# Nanobody design against a sigma-70 region 4 domain protein

The target was an RNA polymerase sigma-70 region 4 domain-containing protein from Lachnospiraceae, possibly just one domain of it. Its site was helical, with hydrophobic side chains set among many charged ones.

Target sequence: MEKNYKYYIENSLKSEKGIVKKRLLKWGGALNMCDMRQEEINRIKRTCENTVKIYSQNFMDIEHTTVRNFEKIKNEFEKEIERLYLDIENIIKEKRIMDEYIKELIPIEQEFLYLKYRKGYDFNFVAMKMNVSRSQVFRIKDAAIDNLIEIIKNHENEIF

Starting nanobody (VHH), 122 residues: QVQLQESGGGLVQAGGSLRLSCAASGTSYIILTMGWYRQAPGKEREFVATIFLVTTTNYADSVKGRFTISRDNAKNTVYLQMNSLKPEDTAVYYCAVEAYPRGGDDDEITYWGQGTQVTVSS

Co-folded model of the target and the binder:
């Protein structure tokens, strides 16, 4: 009975840690995810410009159907661009929320999260940059995640 | 650098309408917020309206219900539809864009247009 209750509590906390780690991965990768979407937007705009040039230069077919097909293609490009910008909006909104939560942590925990999740360093290199042992880095990580869980609960009622 | 091109200002009678446009160019940036500020002679520049990417808009209380901000993200162009104009709306209207450079830190930079005059006569 007591072992099963303790196991359930530990599994619940692991689920919360999993959620926070997922949010931290999104937070740390946010700028790269936005850059990838902007690169796709730029590629679509270039493709649209080339399509317009092909139609205007060829003068091969000025039928009503050809004009309507061109407008349909242009509309599809514009819809995809809007979808990509909406992705960027959601990524930045989430990043900004996490930025504010991370600011509530003590400085050493903030430095750890920046090095690990924003810069993407492995734990050995993080330990070197912070001038602490590898085991100290894991203690700092555990504290940062536990504190973030509480910060999120305080701000985002019923999110867990 | 983000380059801004404003248009659409002019002289209009009270109760009339104008539509301002501001096109942003530059592929090395991610453009987040586009919006409008205004400055009447002898006054500080004041917020009018903003749109964040696609869905999030904000308006000054003095223009709510009369002005509508919108954005064409395919053209990187923001519009301000100004209806039911009043003499108090007379000002130089400035396009403002918040962006950050691709591949860098997320330090946002605000870029300003040159301004376009809106004059509302009674």
């Amino acid at each position: 009975m007591e072992k099963n209750y303790k196991y359930y509590i530990e599994n619940s906390l692991k689920s919360e840690k999993g959620i926070v780690k997922k949010r931290l991965l999104k937070w740390g990768g946010a700028l790269n995810m936005c850059d990838m979407r902007q690169e796709e937007i730029n590629r679509i705009k270039r493709t649209c410009e080339n399509t317009v040039k092909i139609y205007s230069q060829n003068f091969m077919d000025i039928e009503h159907t050809t004009v309507r097909n061109f407008e349909k293609i242009k509309n599809e490009f514009e819809k995809e661009i809007e979808r990509l910008y909406l992705d960027i909006e959601n990524i930045i909104k989430e990043k900004r929320i996490m930025d504010e939560y991370i600011k509530e942590l003590i400085p050493i925990e903030q430095e750890f999260l920046y090095l690990k999740y924003r810069k993407g360093y492995d734990f050995n290199f993080v330990a070197m940059k912070m001038n602490v042992s590898r085991s100290q880095v894991f203690r700092i990580k555990d504290a940062a995640i536990d504190n973030l869980i509480e910060i999120i609960k305080n701000h985002e009622n019923e999110i867990f | 650098q983000v380059q801004l091109q404003e248009s659409g200002g002019g002289l209009v009678q009270a109760g009339g309408s104008l539509r301002l446009s501001c096109a942003a160019s530059g592929t090395s940036y991610i453009i987040l917020t586009m919006g409008w500020y205004r400055q009447a002679p002898g006054k500080e520049r004041e917020f009018v309206a903003t749109i964040f990417l696609v869905t999030t808009t904000n308006y000054a209380d003095s223009v709510k219900g009369r002005f509508t901000i919108s954005r064409d993200n395919a053209k990187n162009t923001v519009y301000l539809q100004m209806n039911s104009l009043k003499p108090e709306d007379t000002a130089v209207y400035y396009c403002a864009v918040e962006a950050y450079p691709r591949g860098g830190d997320d330090d946002e930079i605000t870029y300003w247009g040159q301004g376009t005059q809106v004059t509302v006569s009674s």

Numbering is sequential along each chain and follows no antibody scheme. Every structure and outcome here was computed, and no binding was measured.

At the start, the binder's CDR2 lay along the target helix carrying Y85, E89 and I92. CDR1 touched target C34 and Q38, while CDR3 reached target L31, D35 and nearby charges. Each variant was built from and compared with the incumbent, the best design so far.

## Variant 1: R102W

With R102W introduced, the predicted affinity for the target fell sharply. In CDR3, R102 had rested against target D35 and Q38 and formed salt bridges with D35 and E39. The tryptophan variant could not be placed reliably on the target. Its bulky, rigid ring may have fitted poorly here, and the starting design remained the incumbent.

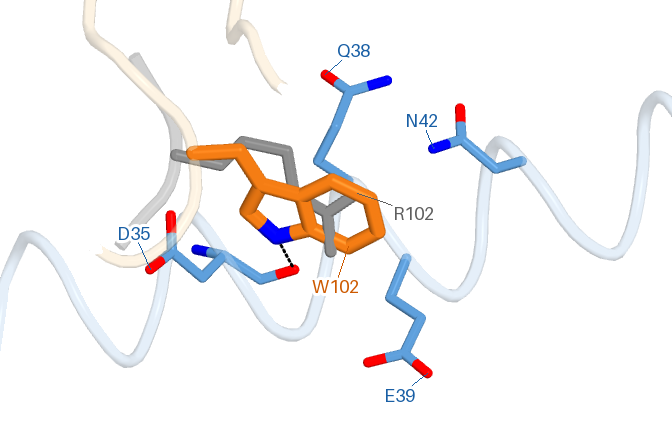
R102W beside target D35, Q38, E39 and N42, with the old side chain gray, the new one orange and target residues blue. Each close-up shows one of several predicted models, with close polar atoms joined by dashes; the description keeps to bonds found in a majority of the models.

## Variant 2: L53M

Adding L53M was predicted to make little difference to binding. In CDR2, methionine lay against target Y85, I88 and E89 just as leucine had, suggesting that a flexible hydrophobic chain could serve equally well. Elsewhere, the backbone of binder G103 gained a hydrogen bond to target D35, while binder D106 left target L31. Leucine stayed.

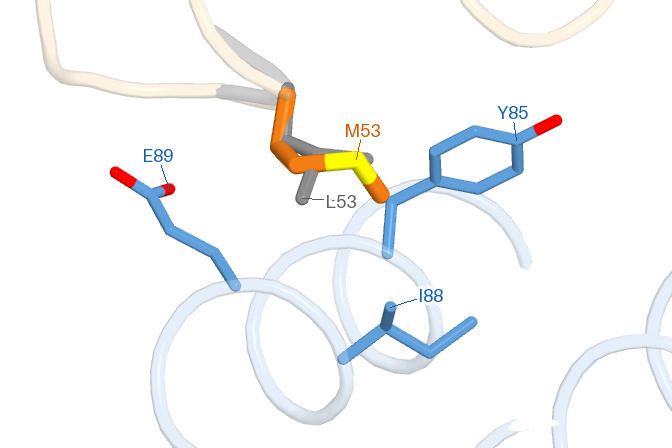
L53M with target Y85, I88 and E89.

## Variant 3: Y100R

Introducing Y100R gave a predicted improvement in binding. This CDR3 tyrosine had leaned on target L31 and I92. Arginine gave up I92 but still touched L31, hydrogen-bonded to its backbone and formed a salt bridge with target D35. A long chain with a charged tip probably suited this pairing of a hydrophobic residue and an acid.

Binder R102 lost its hold on D35, and binder D106 left L31. The backbones of binder T27 and G103 gained hydrogen bonds to target N42 and D35, respectively. This variant became the incumbent.

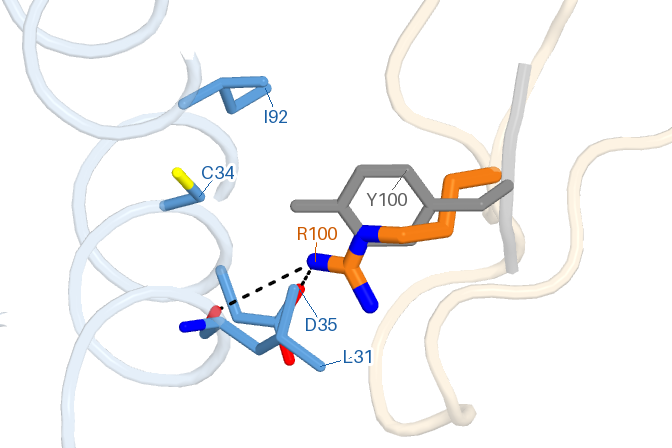
Y100R with target L31, C34, D35 and I92.

## Variant 4: F52L

With F52L in place, the modelled affinity dropped. The CDR2 phenylalanine had spread across target E89, I92, K93 and R96, whereas leucine fell short of R96. Binder T27, I30 and V54 also lost contacts, although binder E98 and D105 gained salt bridges with target R96 and K119. A broad ring probably covered the hydrocarbon stems of the target's charged residues better, and F52 was retained.

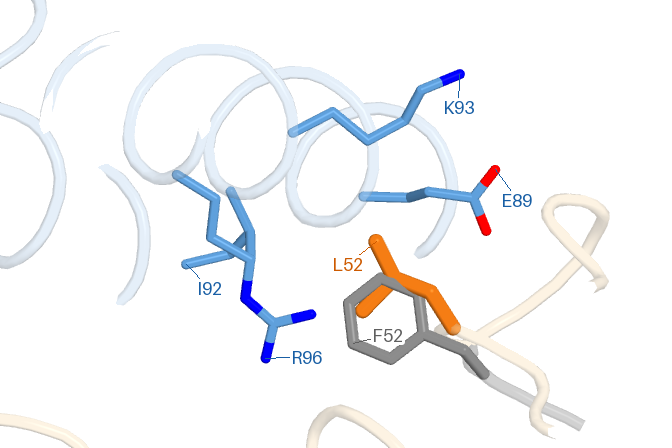
F52L with target E89, I92, K93 and R96.

## Variant 5: L53I

Adding L53I was expected to weaken binding. Isoleucine kept leucine's contacts with target Y85, I88 and E89, so these did not explain the decline. The losses lay nearby: binder V54 and N73 let go of target E82, and binder T56 lost a hydrogen bond to E89. The loop may have settled differently, and the replacement was dropped.

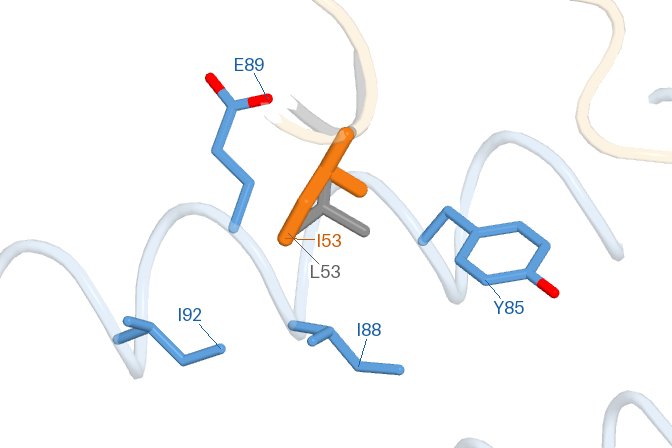
L53I with target Y85, I88, E89 and I92.

## Variant 6: F52A

Introducing F52A brought a large predicted decline in binding. Alanine removed the ring that had covered target E89, I92, K93 and R96, and no dependable binding arrangement emerged. A methyl group presumably left too much of that surface uncovered. The incumbent stood.

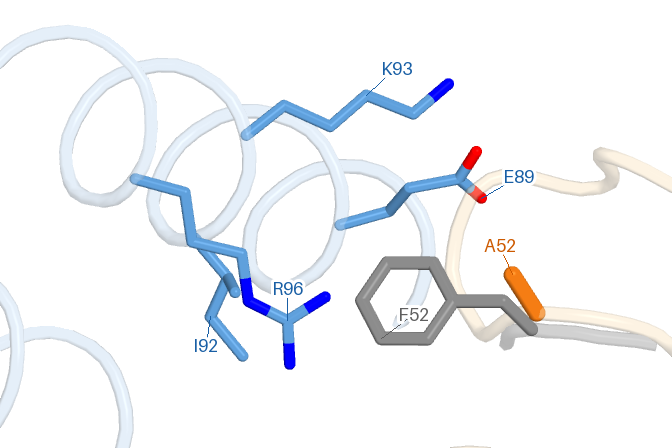
F52A laid onto the earlier design's pose, with target E89, I92, K93 and R96.

## Variant 7: Y29H

With Y29H introduced, the computed affinity fell steeply. This CDR1 tyrosine had only grazed target Q38, yet histidine left the binder's placement uncertain. So faint a contact could not explain the result, although tyrosine may have helped shape the loop. Y29 was kept.

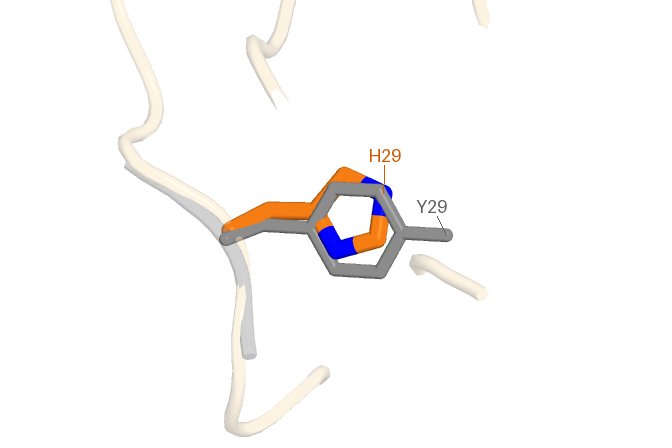
Y29H, with no target residue close enough to be drawn.

## Variant 8: T55D

Adding T55D was predicted to loosen binding. In CDR2, threonine had hydrogen-bonded to target E89 through both backbone and side chain. With aspartate the binder shifted, and the new residue touched target M1 instead. Binder V54 lost its hold on target E82 and E89, and binder R100 lost its hydrogen bond to L31. Exchanging a hydroxyl for a negative charge beside E89 probably caused repulsion, and T55 stayed.

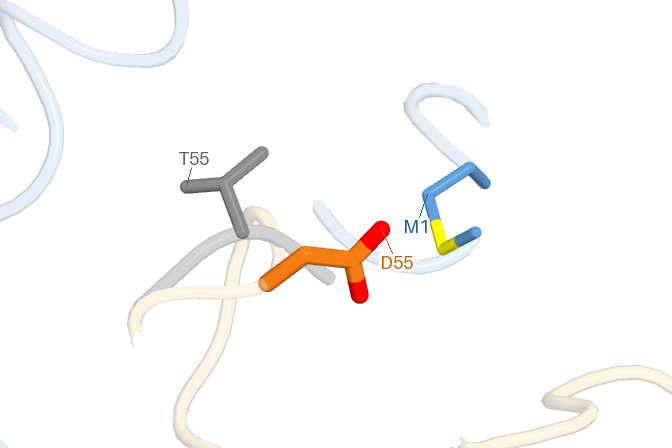
T55D with target M1, the old binder laid onto the new pose.

## Variant 9: I31G

Introducing I31G produced a large decline in predicted binding. Binder I31, in CDR1, had merely brushed target Q38, but the glycine variant had no reliable position on the target. The direct contact explained little. Glycine may have made the loop too flexible or removed internal support, and it was not adopted.

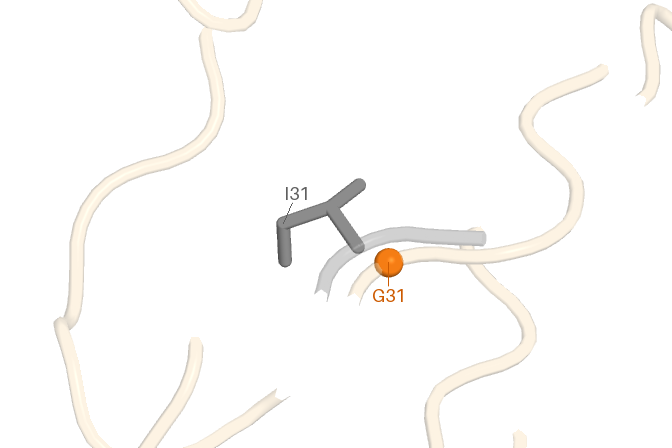
I31G, with no target residue near enough to be shown.

## Variant 10: R100N

With R100N introduced, the predicted affinity dropped markedly. Arginine had engaged target L31 and D35, whereas asparagine yielded no trustworthy complex. Being short and neutral, it could not form the salt bridge and probably offered L31 less surface than either arginine or tyrosine. R100 remained.

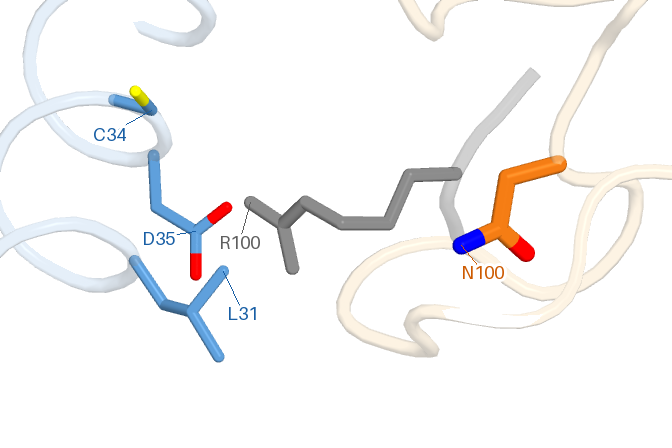
R100N with target L31, C34 and D35.

## Variant 11: R102A

Adding R102A was expected to make binding weaker. In the incumbent, R102 lay against target Q38 and formed a salt bridge with E39. Alanine lost both and scarcely reached target D35, while binder T27 lost its backbone hydrogen bond to target N42. The loss could have reflected missing bulk, missing charge or both. The incumbent was unchanged.

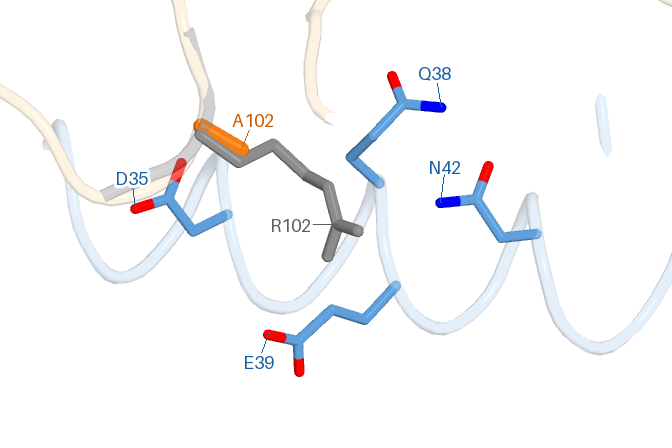
R102A with target D35, Q38, E39 and N42.

## Variant 12: L53V

Introducing L53V gave no real shift in predicted binding. Valine still touched target Y85 and E89 but missed I88, and binder V54 and N73 lost their contacts with target E82. Valine and isoleucine both branch next to the backbone, so branching alone could not explain why only isoleucine fared worse. Leucine was retained.

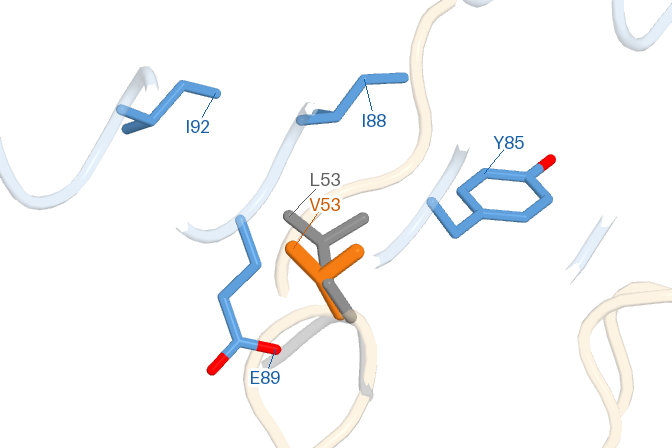
L53V with target Y85, I88, E89 and I92.

## Variant 13: F52N

With F52N in place, the modelled affinity fell. The binder adopted a different pose, in which asparagine touched target G120 rather than the patch around I92. A small polar amide was probably a poor substitute for the ring on that surface. F52 stayed.

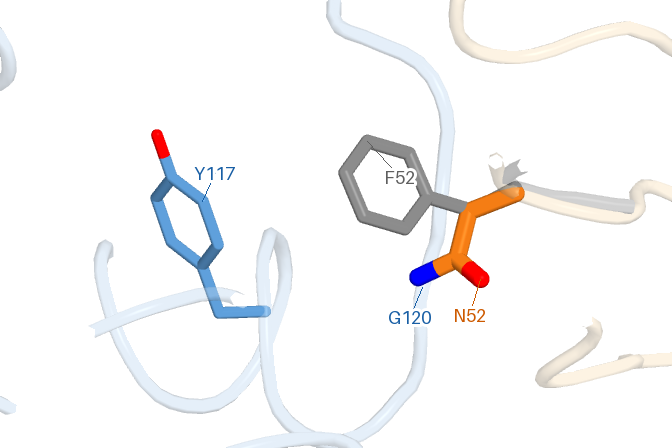
F52N with target Y117 and G120, the old binder laid onto the new pose.

## Variant 14: L53F

Adding L53F was predicted to weaken binding. The binder moved, and phenylalanine met target G29 instead of Y85, I88 and E89. Binder T27 and R100 lost hydrogen bonds to target N42 and L31, and binder A74 left target E78. The ring may have been too bulky for a spot that had accommodated aliphatic chains, and it was not carried forward.

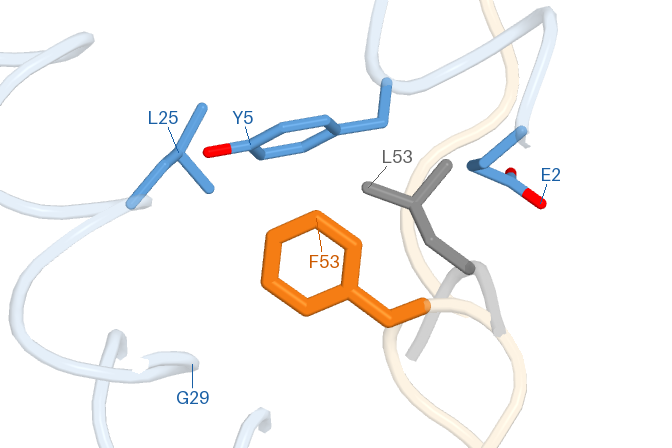
L53F with target E2, Y5, L25 and G29, the old binder laid onto the new pose.

## Variant 15: R102L

Introducing R102L brought a predicted gain in binding. Leucine gave up arginine's salt bridge with target E39 but nestled against both D35 and Q38. Positive charge was therefore dispensable here, at least with binder R100 already paired to D35. A medium-sized side chain seemed to fit where alanine was too small and tryptophan, tried before Y100R, perhaps too large. This variant became the incumbent.

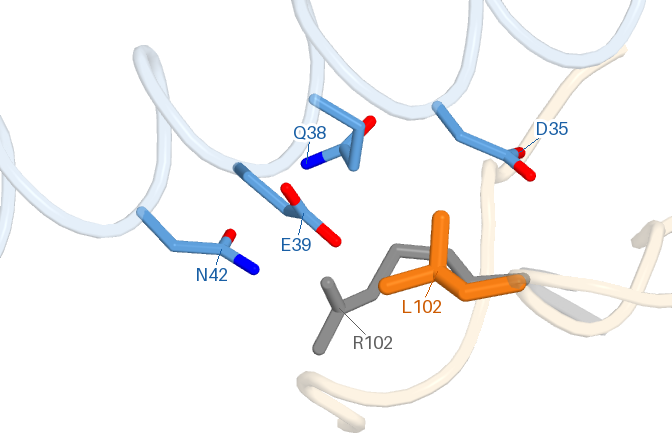
R102L with target D35, Q38, E39 and N42.

## Variant 16: D107Y

With D107Y introduced, the predicted affinity rose. Neither aspartate nor tyrosine at this CDR3 position touched the target consistently, and binder D106 lost its salt bridge with target R118. The contacts thus did not explain the gain. Removing a charge from an acidic stretch may have altered the loop's shape. The variant took over as incumbent.

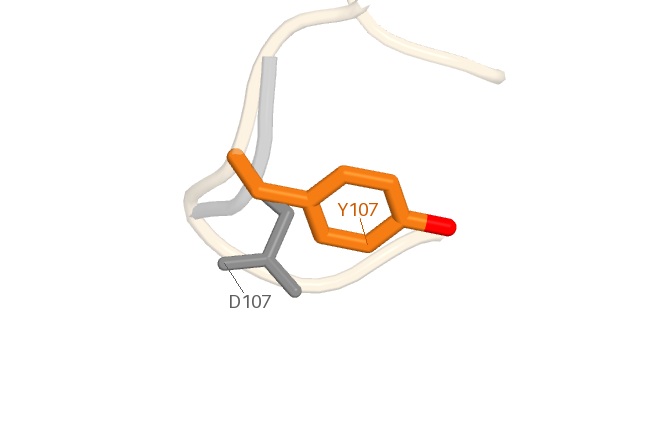
D107Y, with no target residue close enough to be drawn.

## Variant 17: R100T

Adding R100T was expected to make binding much weaker. Arginine's hold on target L31 and D35 vanished, and threonine made no lasting contact in its place. Binder T56 also lost a backbone hydrogen bond to target E89. As with asparagine, a short polar side chain apparently lacked the reach, so R100 was kept.

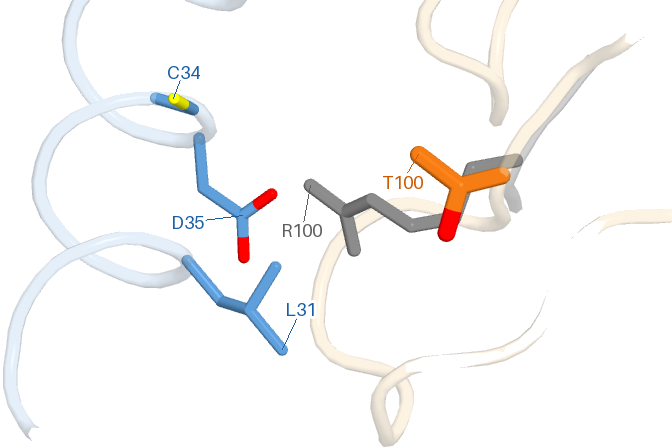
R100T with target L31, C34 and D35.

## Variant 18: F52W

Introducing F52W left predicted binding about the same. In this incumbent, phenylalanine covered target E89, I92 and R96, and tryptophan added K93. Binder T55 gained packing against E89, but binder T56 lost its hydrogen bonds to E89 and K93. These changes may have cancelled out, and phenylalanine stayed.

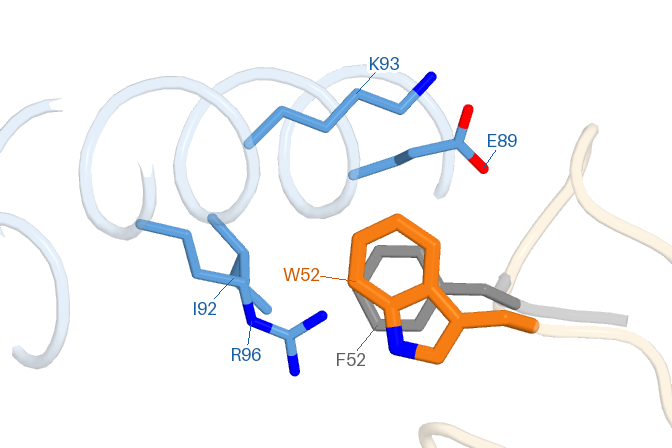
F52W with target E89, I92, K93 and R96.

## The final design

The best design was variant 16, carrying Y100R, R102L and D107Y, all in CDR3. It was predicted to bind far better than the start, with a confidently modelled interface.

Final sequence: QVQLQESGGGLVQAGGSLRLSCAASGTSYIILTMGWYRQAPGKEREFVATIFLVTTTNYADSVKGRFTISRDNAKNTVYLQMNSLKPEDTAVYYCAVEARPLGGDDYEITYWGQGTQVTVSS

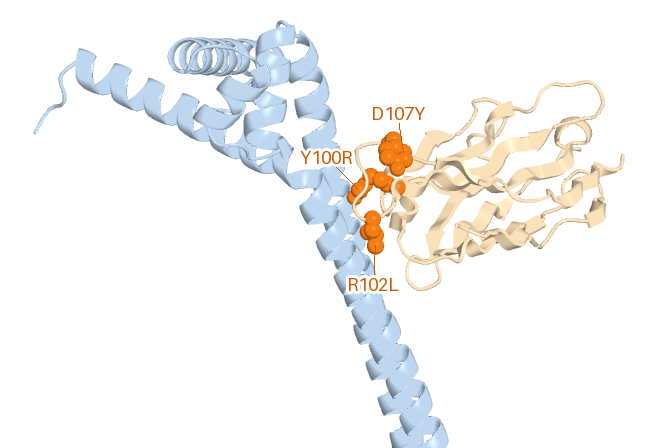
The whole final complex, with the target pale blue, the binder pale orange and side chains that differ from the start as orange spheres.

## What the target wants from a binder

Along the target helix from E82 to R96, the predictions favored an aromatic ring at binder position 52, with phenylalanine and tryptophan comparable and smaller residues worse. Position 53 suited leucine, methionine or valine, but not isoleucine or phenylalanine. The backbone of binder V54, together with T55 and T56, hydrogen-bonded to target E89, and an acid at 55 was disfavored.

At target L31 and D35, the predictions favored a long, positively charged arginine at binder position 100, with short polar residues best avoided. Beside it, position 102 preferred leucine against target D35 and Q38 over arginine, while alanine and tryptophan fared poorly. Binder D105, D106 and E108 paired with target R118, K95 and R96, respectively, although none was tested by replacement.

Finally, the predictions favored keeping binder Y29 and I31 and placing tyrosine at 107, even though these residues touched the target little or not at all.